The target was a DUF1659 domain-containing protein from Bacillaceae: MAVAERVDSRLQLVFESGIDPVSGDMTYKTKSFNNVKVNATSDQLLAITDALVPLQQQTLFQIKRNDAEIITAE

The starting design was an 84-residue minibinder: SRYELKKRAQRALFRALAIAPGVPPGKRLPLVDLMEDIFGGDLDADTFRFYDSIVAEGMENPSVSPEAKALLAEYLRLRRAALQ

This is the structural model for those sequences.
Amino acid sequence: MAVAERVDSRLQLVFESGIDPVSGDMTYKTKSFNNVKVNATSDQLLAITDALVPLQQQTLFQIKRNDAEIITAE
Amino acid sequence: SRYELKKRAQRALFRALAIAPGVPPGKRLPLVDLMEDIFGGDLDADTFRFYDSIVAEGMENPSVSPEAKALLAEYLRLRRAALQ
Repeated sequence: MAVAERVDSRLQLVFESGIDPVSGDMTYKTKSFNNVKVNATSDQLLAITDALVPLQQQTLFQIKRNDAEIITAE
Repeated sequence: SRYELKKRAQRALFRALAIAPGVPPGKRLPLVDLMEDIFGGDLDADTFRFYDSIVAEGMENPSVSPEAKALLAEYLRLRRAALQ
């Protein structure tokens, strides 16, 4: 039986960066918090993001959390 | 020390975020403390470049309150001091 332990967490905020004038597609910029405490909940991260967005002039498109786990046998 | 200046700059940014519209006055310190708990150990250069971009946009954003801009200006003062 395998056991997984979360050991690293990163929060990525994806902002719309404008329309590519050649393709017509939306472009994006990602801004990241590294080394987020692994016990942070999605609600806590959302609350922090909601506080940050009013300072920014670009539209928030997506909030991503990226985690690394160590997987071991029991 | 450079470490202490970076920590103080980080907290000034968190204080600016915590006075965003929709954050009740009684929730401001708990939100600052939460950000410090979750992000406070991350003092690397990439993180501070990210903070610099947030602050620069906030300073140029006319919808950001004068109170929040004062805290963002404090961030910039401390940030510059940490680079010396």

The site combined a target helix bearing hydrophobic I48, L52 and L55, a strand carrying K31 and F33, and polar loops around N35 and Q57. The binder met it mainly with its second and third helices. All structures and binding outcomes here were computed, not measured.

The first step, F39M, gave a variant predicted to bind far more strongly. In the binder's second helix, phenylalanine had touched target F33, V36 and I48. Methionine kept F33 and I48, while binder F50 gained contact with target L52. A slimmer, flexible side chain may have let the hydrophobic surfaces settle together. This variant became the incumbent, the best design so far and the base for further changes.

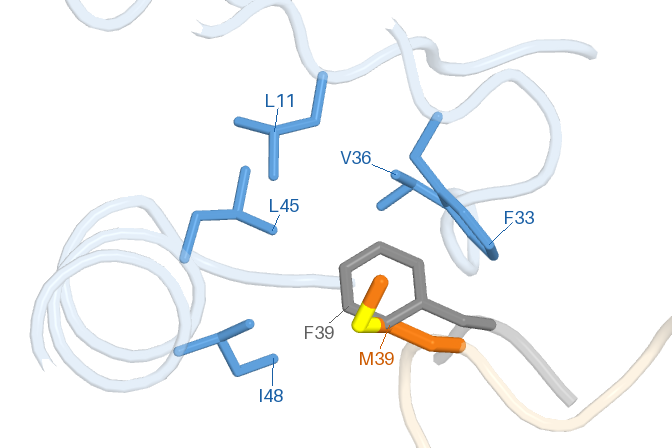
F39M, with the old side chain gray, the new one orange, and target residues including F33, V36 and I48 blue. Each close-up shows one of several predicted models, with close polar atoms joined by dashes; the description keeps to bonds found in a majority of the models.

Per the model, E57K lowered affinity. The third-helix glutamate had formed a salt bridge with target K31 and a hydrogen bond to the backbone of target Q57. Lysine lay against target L55 and Q57 but made neither bond, suggesting that negative charge mattered here.

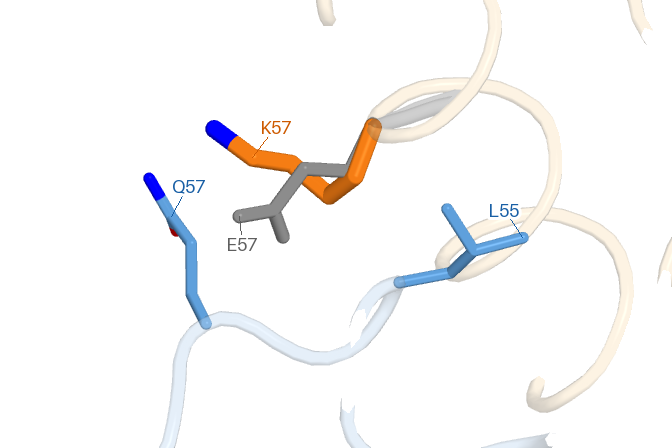
E57K beside target L55 and Q57, with the old binder laid onto the new pose.

Carrying F50Y, the binder was expected to attach far less firmly. This third-helix ring still met target K31 and S32 but lost F33 and L52. Tyrosine adds only a hydroxyl, which was probably hard to accommodate among those nonpolar side chains.

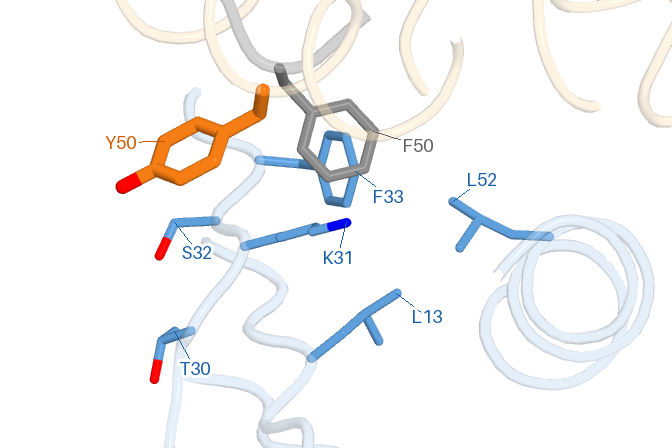
F50Y among target K31, S32, F33 and L52.

I38W was a predicted impairment. Tryptophan kept this second-helix position's backbone hydrogen bond with target K37 and reached target N39 and Q44, but binder D37 lost its salt bridge to that same lysine. The extra bulk may have cost more than it added.

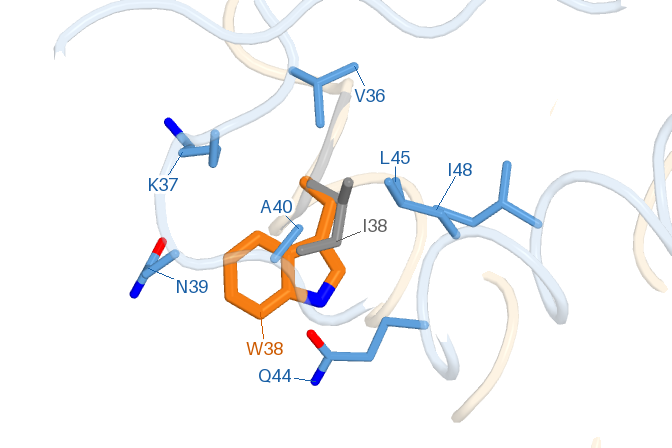
I38W near target K37, N39, A40, Q44 and I48.

Were the binder to take on I38V, the modelled result would be essentially unchanged binding. Valine preserved the backbone bond to target K37 and the packing against target A40 and I48, so a smaller branched side chain apparently sufficed. The incumbent kept isoleucine.

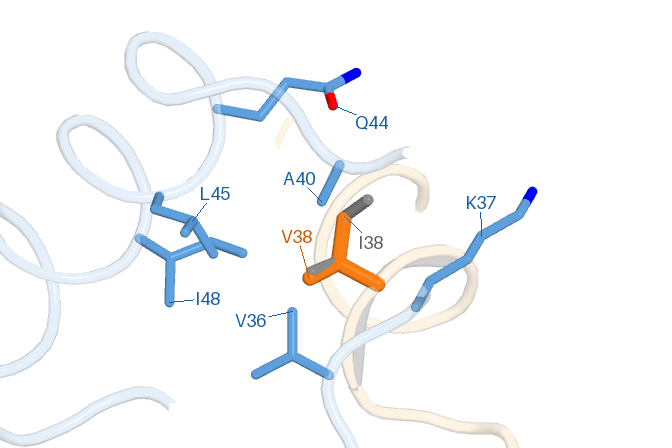
I38V near target K37, A40 and I48.

The G58L/P62S variant was predicted to bind far less strongly. Binder G58, in the third helix, had shared a backbone hydrogen bond with target L55, whereas leucine merely rested against it. Binder loop position 62 had no consistent contact either way. A side chain at 58 plausibly blocked the close approach glycine allows, though losing the proline could also have contributed.

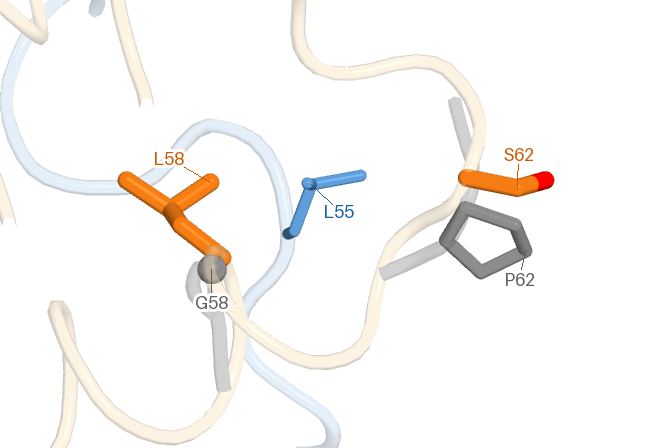
G58L/P62S with target L55, the old binder overlaid on the new pose.

By the model's estimate, E60T left affinity about the same. The third-helix glutamate had hydrogen-bonded to target Q57 through its own backbone, and threonine also bonded to that residue, so the charge seemed dispensable. The change was not kept.

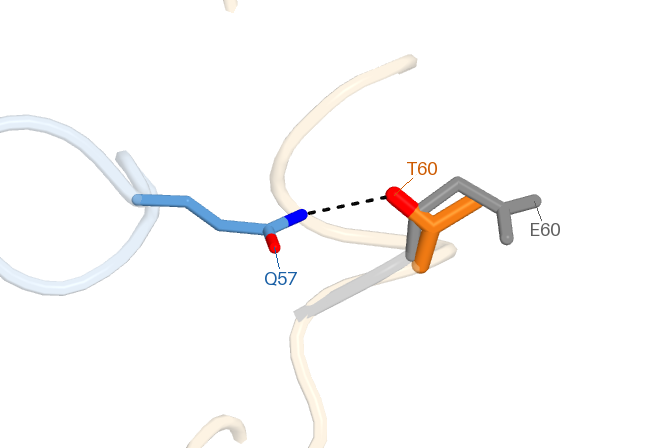
E60T beside target Q57.

With M35Q, the binder was expected to hold less firmly. The second-helix methionine had leaned on target I48. Glutamine found no lasting contact, and binder M39 lost its contact with that isoleucine too. A polar amide was probably a poor partner for this greasy patch.

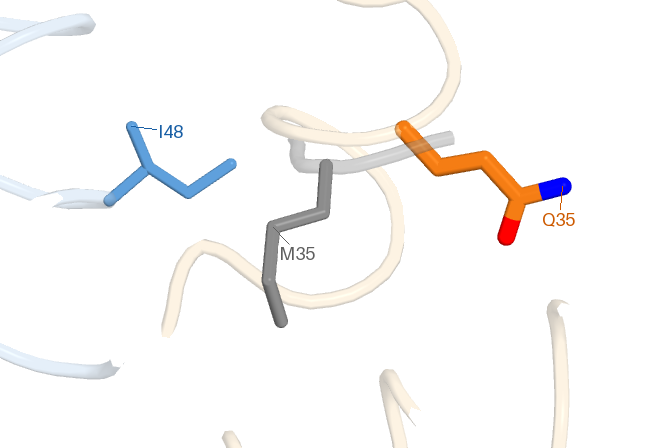
M35Q beside target I48.

V64A came out as a predicted wash. The binder's loop valine had sat against target L55, which alanine only grazed, and binder F50 lost contact with target L52. Neither contact appeared essential in this setting, and the incumbent stood.

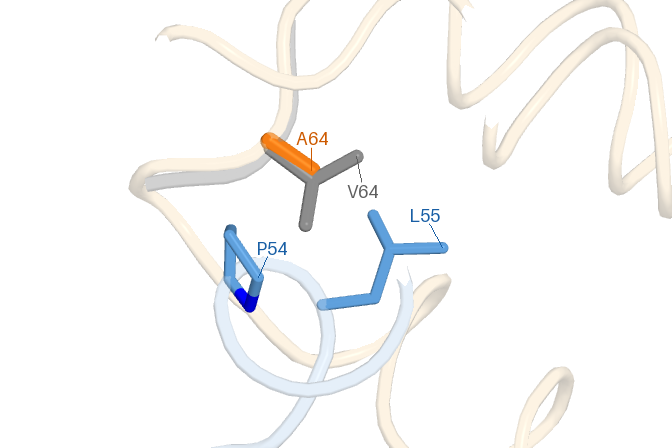
V64A near target P54 and L55.

When the binder took on L29K/D42K, the computed result was improved binding. Position 29, in the second helix, made no sustained target contact before or after, and loop position 42 touched target N35 with either residue. Binder D46 gained a hydrogen bond to target N34. That bond or the shift in charge may have helped, but neither change was tested alone. Both were carried forward with F39M as the new incumbent.

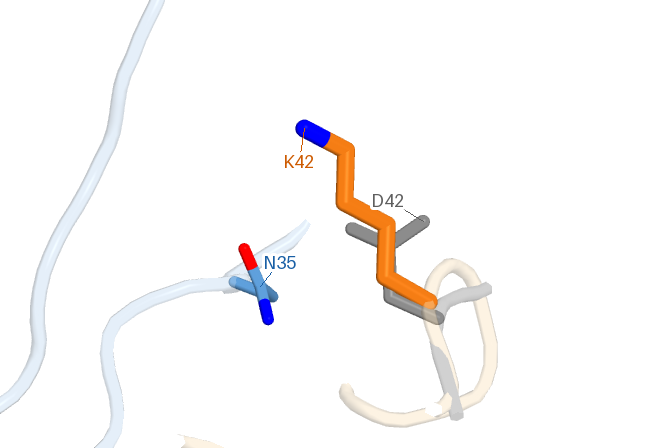
D42K beside target N35.

The I38V/E57D variant was predicted to bind about as strongly as this incumbent. Valine retained the backbone bond with target K37, and aspartate the salt bridge with target K31. Shortening both side chains seemed tolerable with those bonds intact, but neither change was adopted.

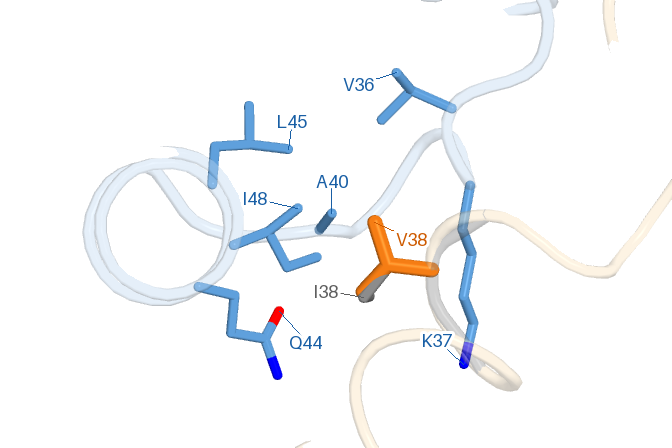
I38V among target K37, A40, Q44 and I48.

According to the model, D44L/T47N made little difference to affinity. Both original binder residues had hydrogen-bonded to target N35. The loop leucine packed against it instead, while the third-helix asparagine stayed on target F33 and bonded to the backbone of target N34. The trades apparently balanced, and the incumbent remained.

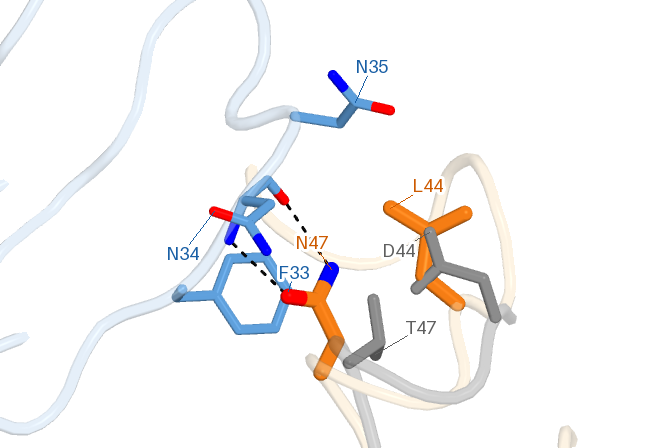
D44L/T47N alongside target F33, N34 and N35.

Bearing F50Y/L72M, the binder was expected to attach much less firmly. Methionine in the fourth helix touched target L55, as leucine had, while tyrosine again lost target F33 and L52. Given its earlier showing alone, F50Y was the likelier cause.

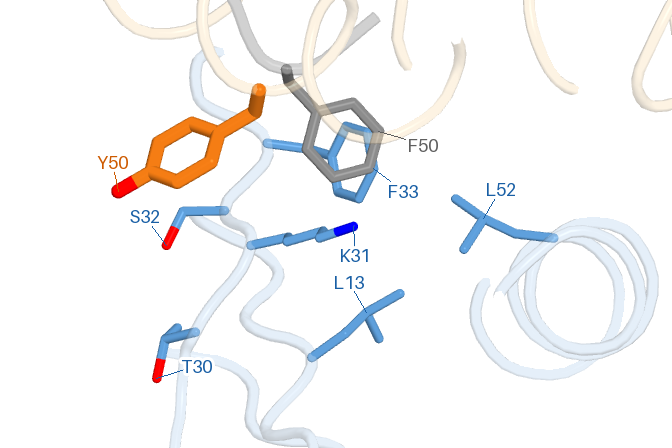
F50Y with target K31, S32, F33 and L52.

E57D on its own was a computed draw and was set aside. Aspartate gave up the contacts with target Q57 but held the salt bridge to target K31. Read beside E57K, this suggested that charge mattered more here than reach.

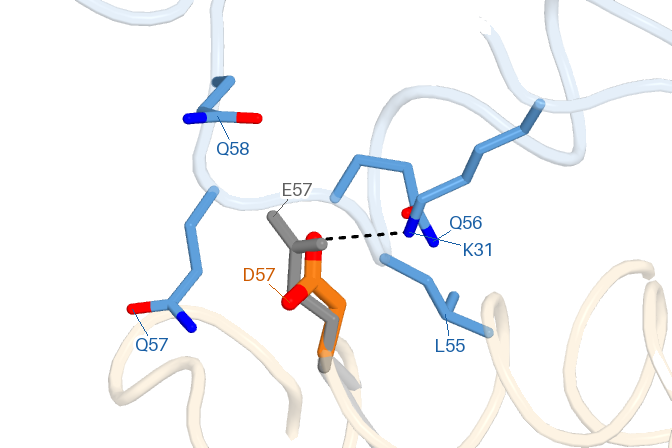
E57D near target K31, Q56 and Q57.

Were the binder to adopt F50I, the predicted result would be weaker binding. Isoleucine reached target K31 and F33 but not S32 or L52, and nearby binder hydrogen bonds to target N34 and N35 disappeared. Hydrophobicity alone seemed unable to replace the broad, flat ring.

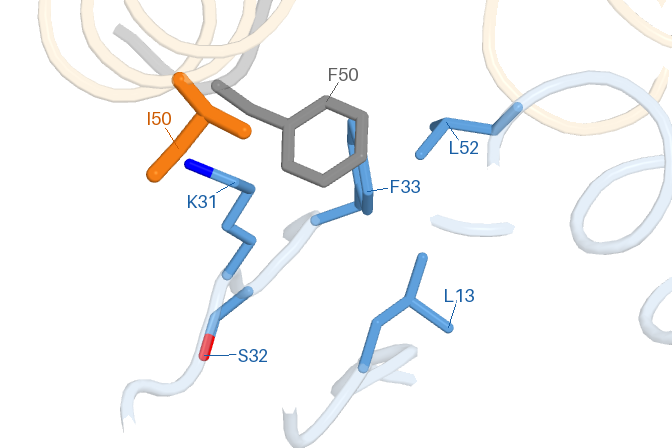
F50I among target K31, S32, F33 and L52.

The Y51I/V64R variant was modelled as binding far less strongly. The third-helix tyrosine had pressed against target F33, which isoleucine scarcely reached. Arginine still touched target L55 but brought a charge close to a hydrophobic side chain. Binder hydrogen bonds to target N34 and N35 were also lost. Either change, or both, could have been responsible.

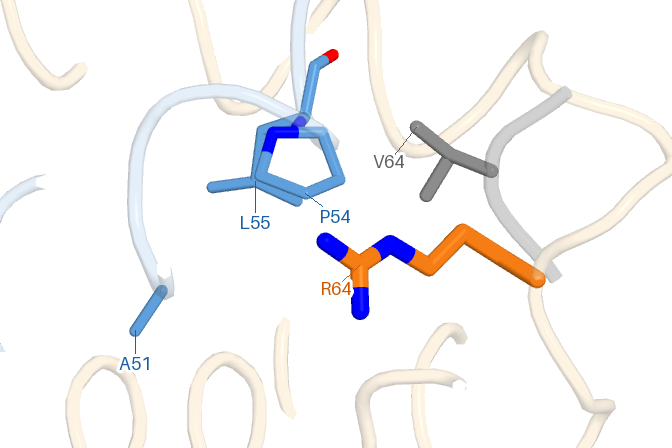
V64R near target A51, P54 and L55.

Per the model, K42Y reduced affinity. Tyrosine in this binder loop kept contact with target N35 and added target V36, but binder T47 lost its hydrogen bond to target N35. That loss or the removal of positive charge might have outweighed the added packing.

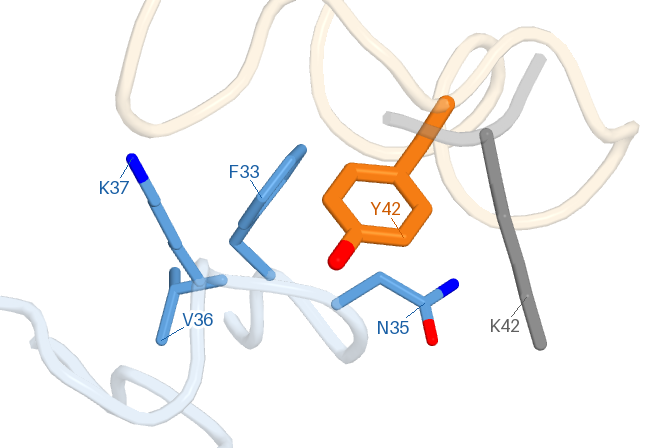
K42Y alongside target N35, V36 and K37.

Carrying M39I/G58I, the binder was expected to hold far less firmly. Position 39 still touched target F33 and I48, while position 58 lost its backbone bond with target L55. The echo of G58L/P62S pointed toward the missing glycine, although it was never replaced in isolation.

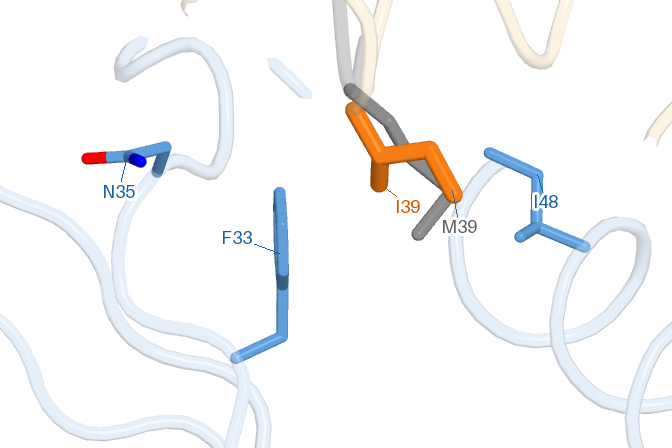
M39I near target F33, N35 and I48.

The best design overall was F39M/L29K/D42K, with a confidently modelled interface and predicted binding far better than the start's: SRYELKKRAQRALFRALAIAPGVPPGKRKPLVDLMEDIMGGKLDADTFRFYDSIVAEGMENPSVSPEAKALLAEYLRLRRAALQ

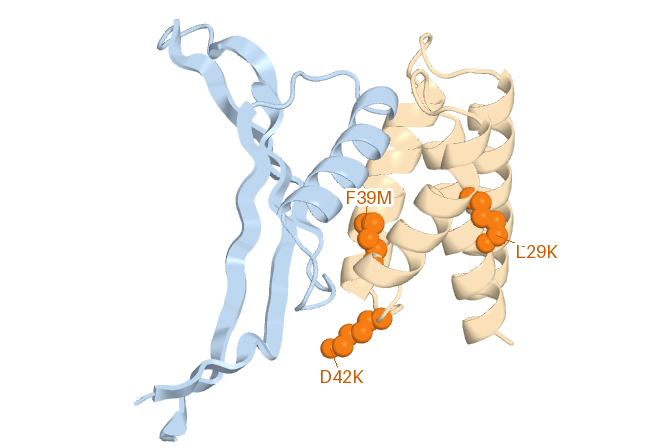
The final complex, with the target pale blue, the binder pale orange, and side chains that differ from the start as orange spheres.

For this target, the predictions favored a closely fitted hydrophobic center. That meant methionine rather than phenylalanine at binder position 39, against target F33 and I48; methionine at binder 35, also on target I48; and phenylalanine at binder 50, spanning the target's strand and L52. Binder 38 took isoleucine or valine, with its backbone bonded to target K37. Paired changes suggested, less directly, keeping binder G58 for its backbone bond to target L55 and binder Y51 against target F33.

Around that center, the predictions favored an acid of either length at binder 57, facing target K31, and lysines at binder 29 and 42, taken together. Binder positions 44, 47 and 60 allowed some variation, and 64 accepted alanine. The binder changes they argued against were tyrosine or isoleucine at 50, glutamine at 35, large rings at 38 or 42, lysine at 57 and, probably, a bulky side chain at 58.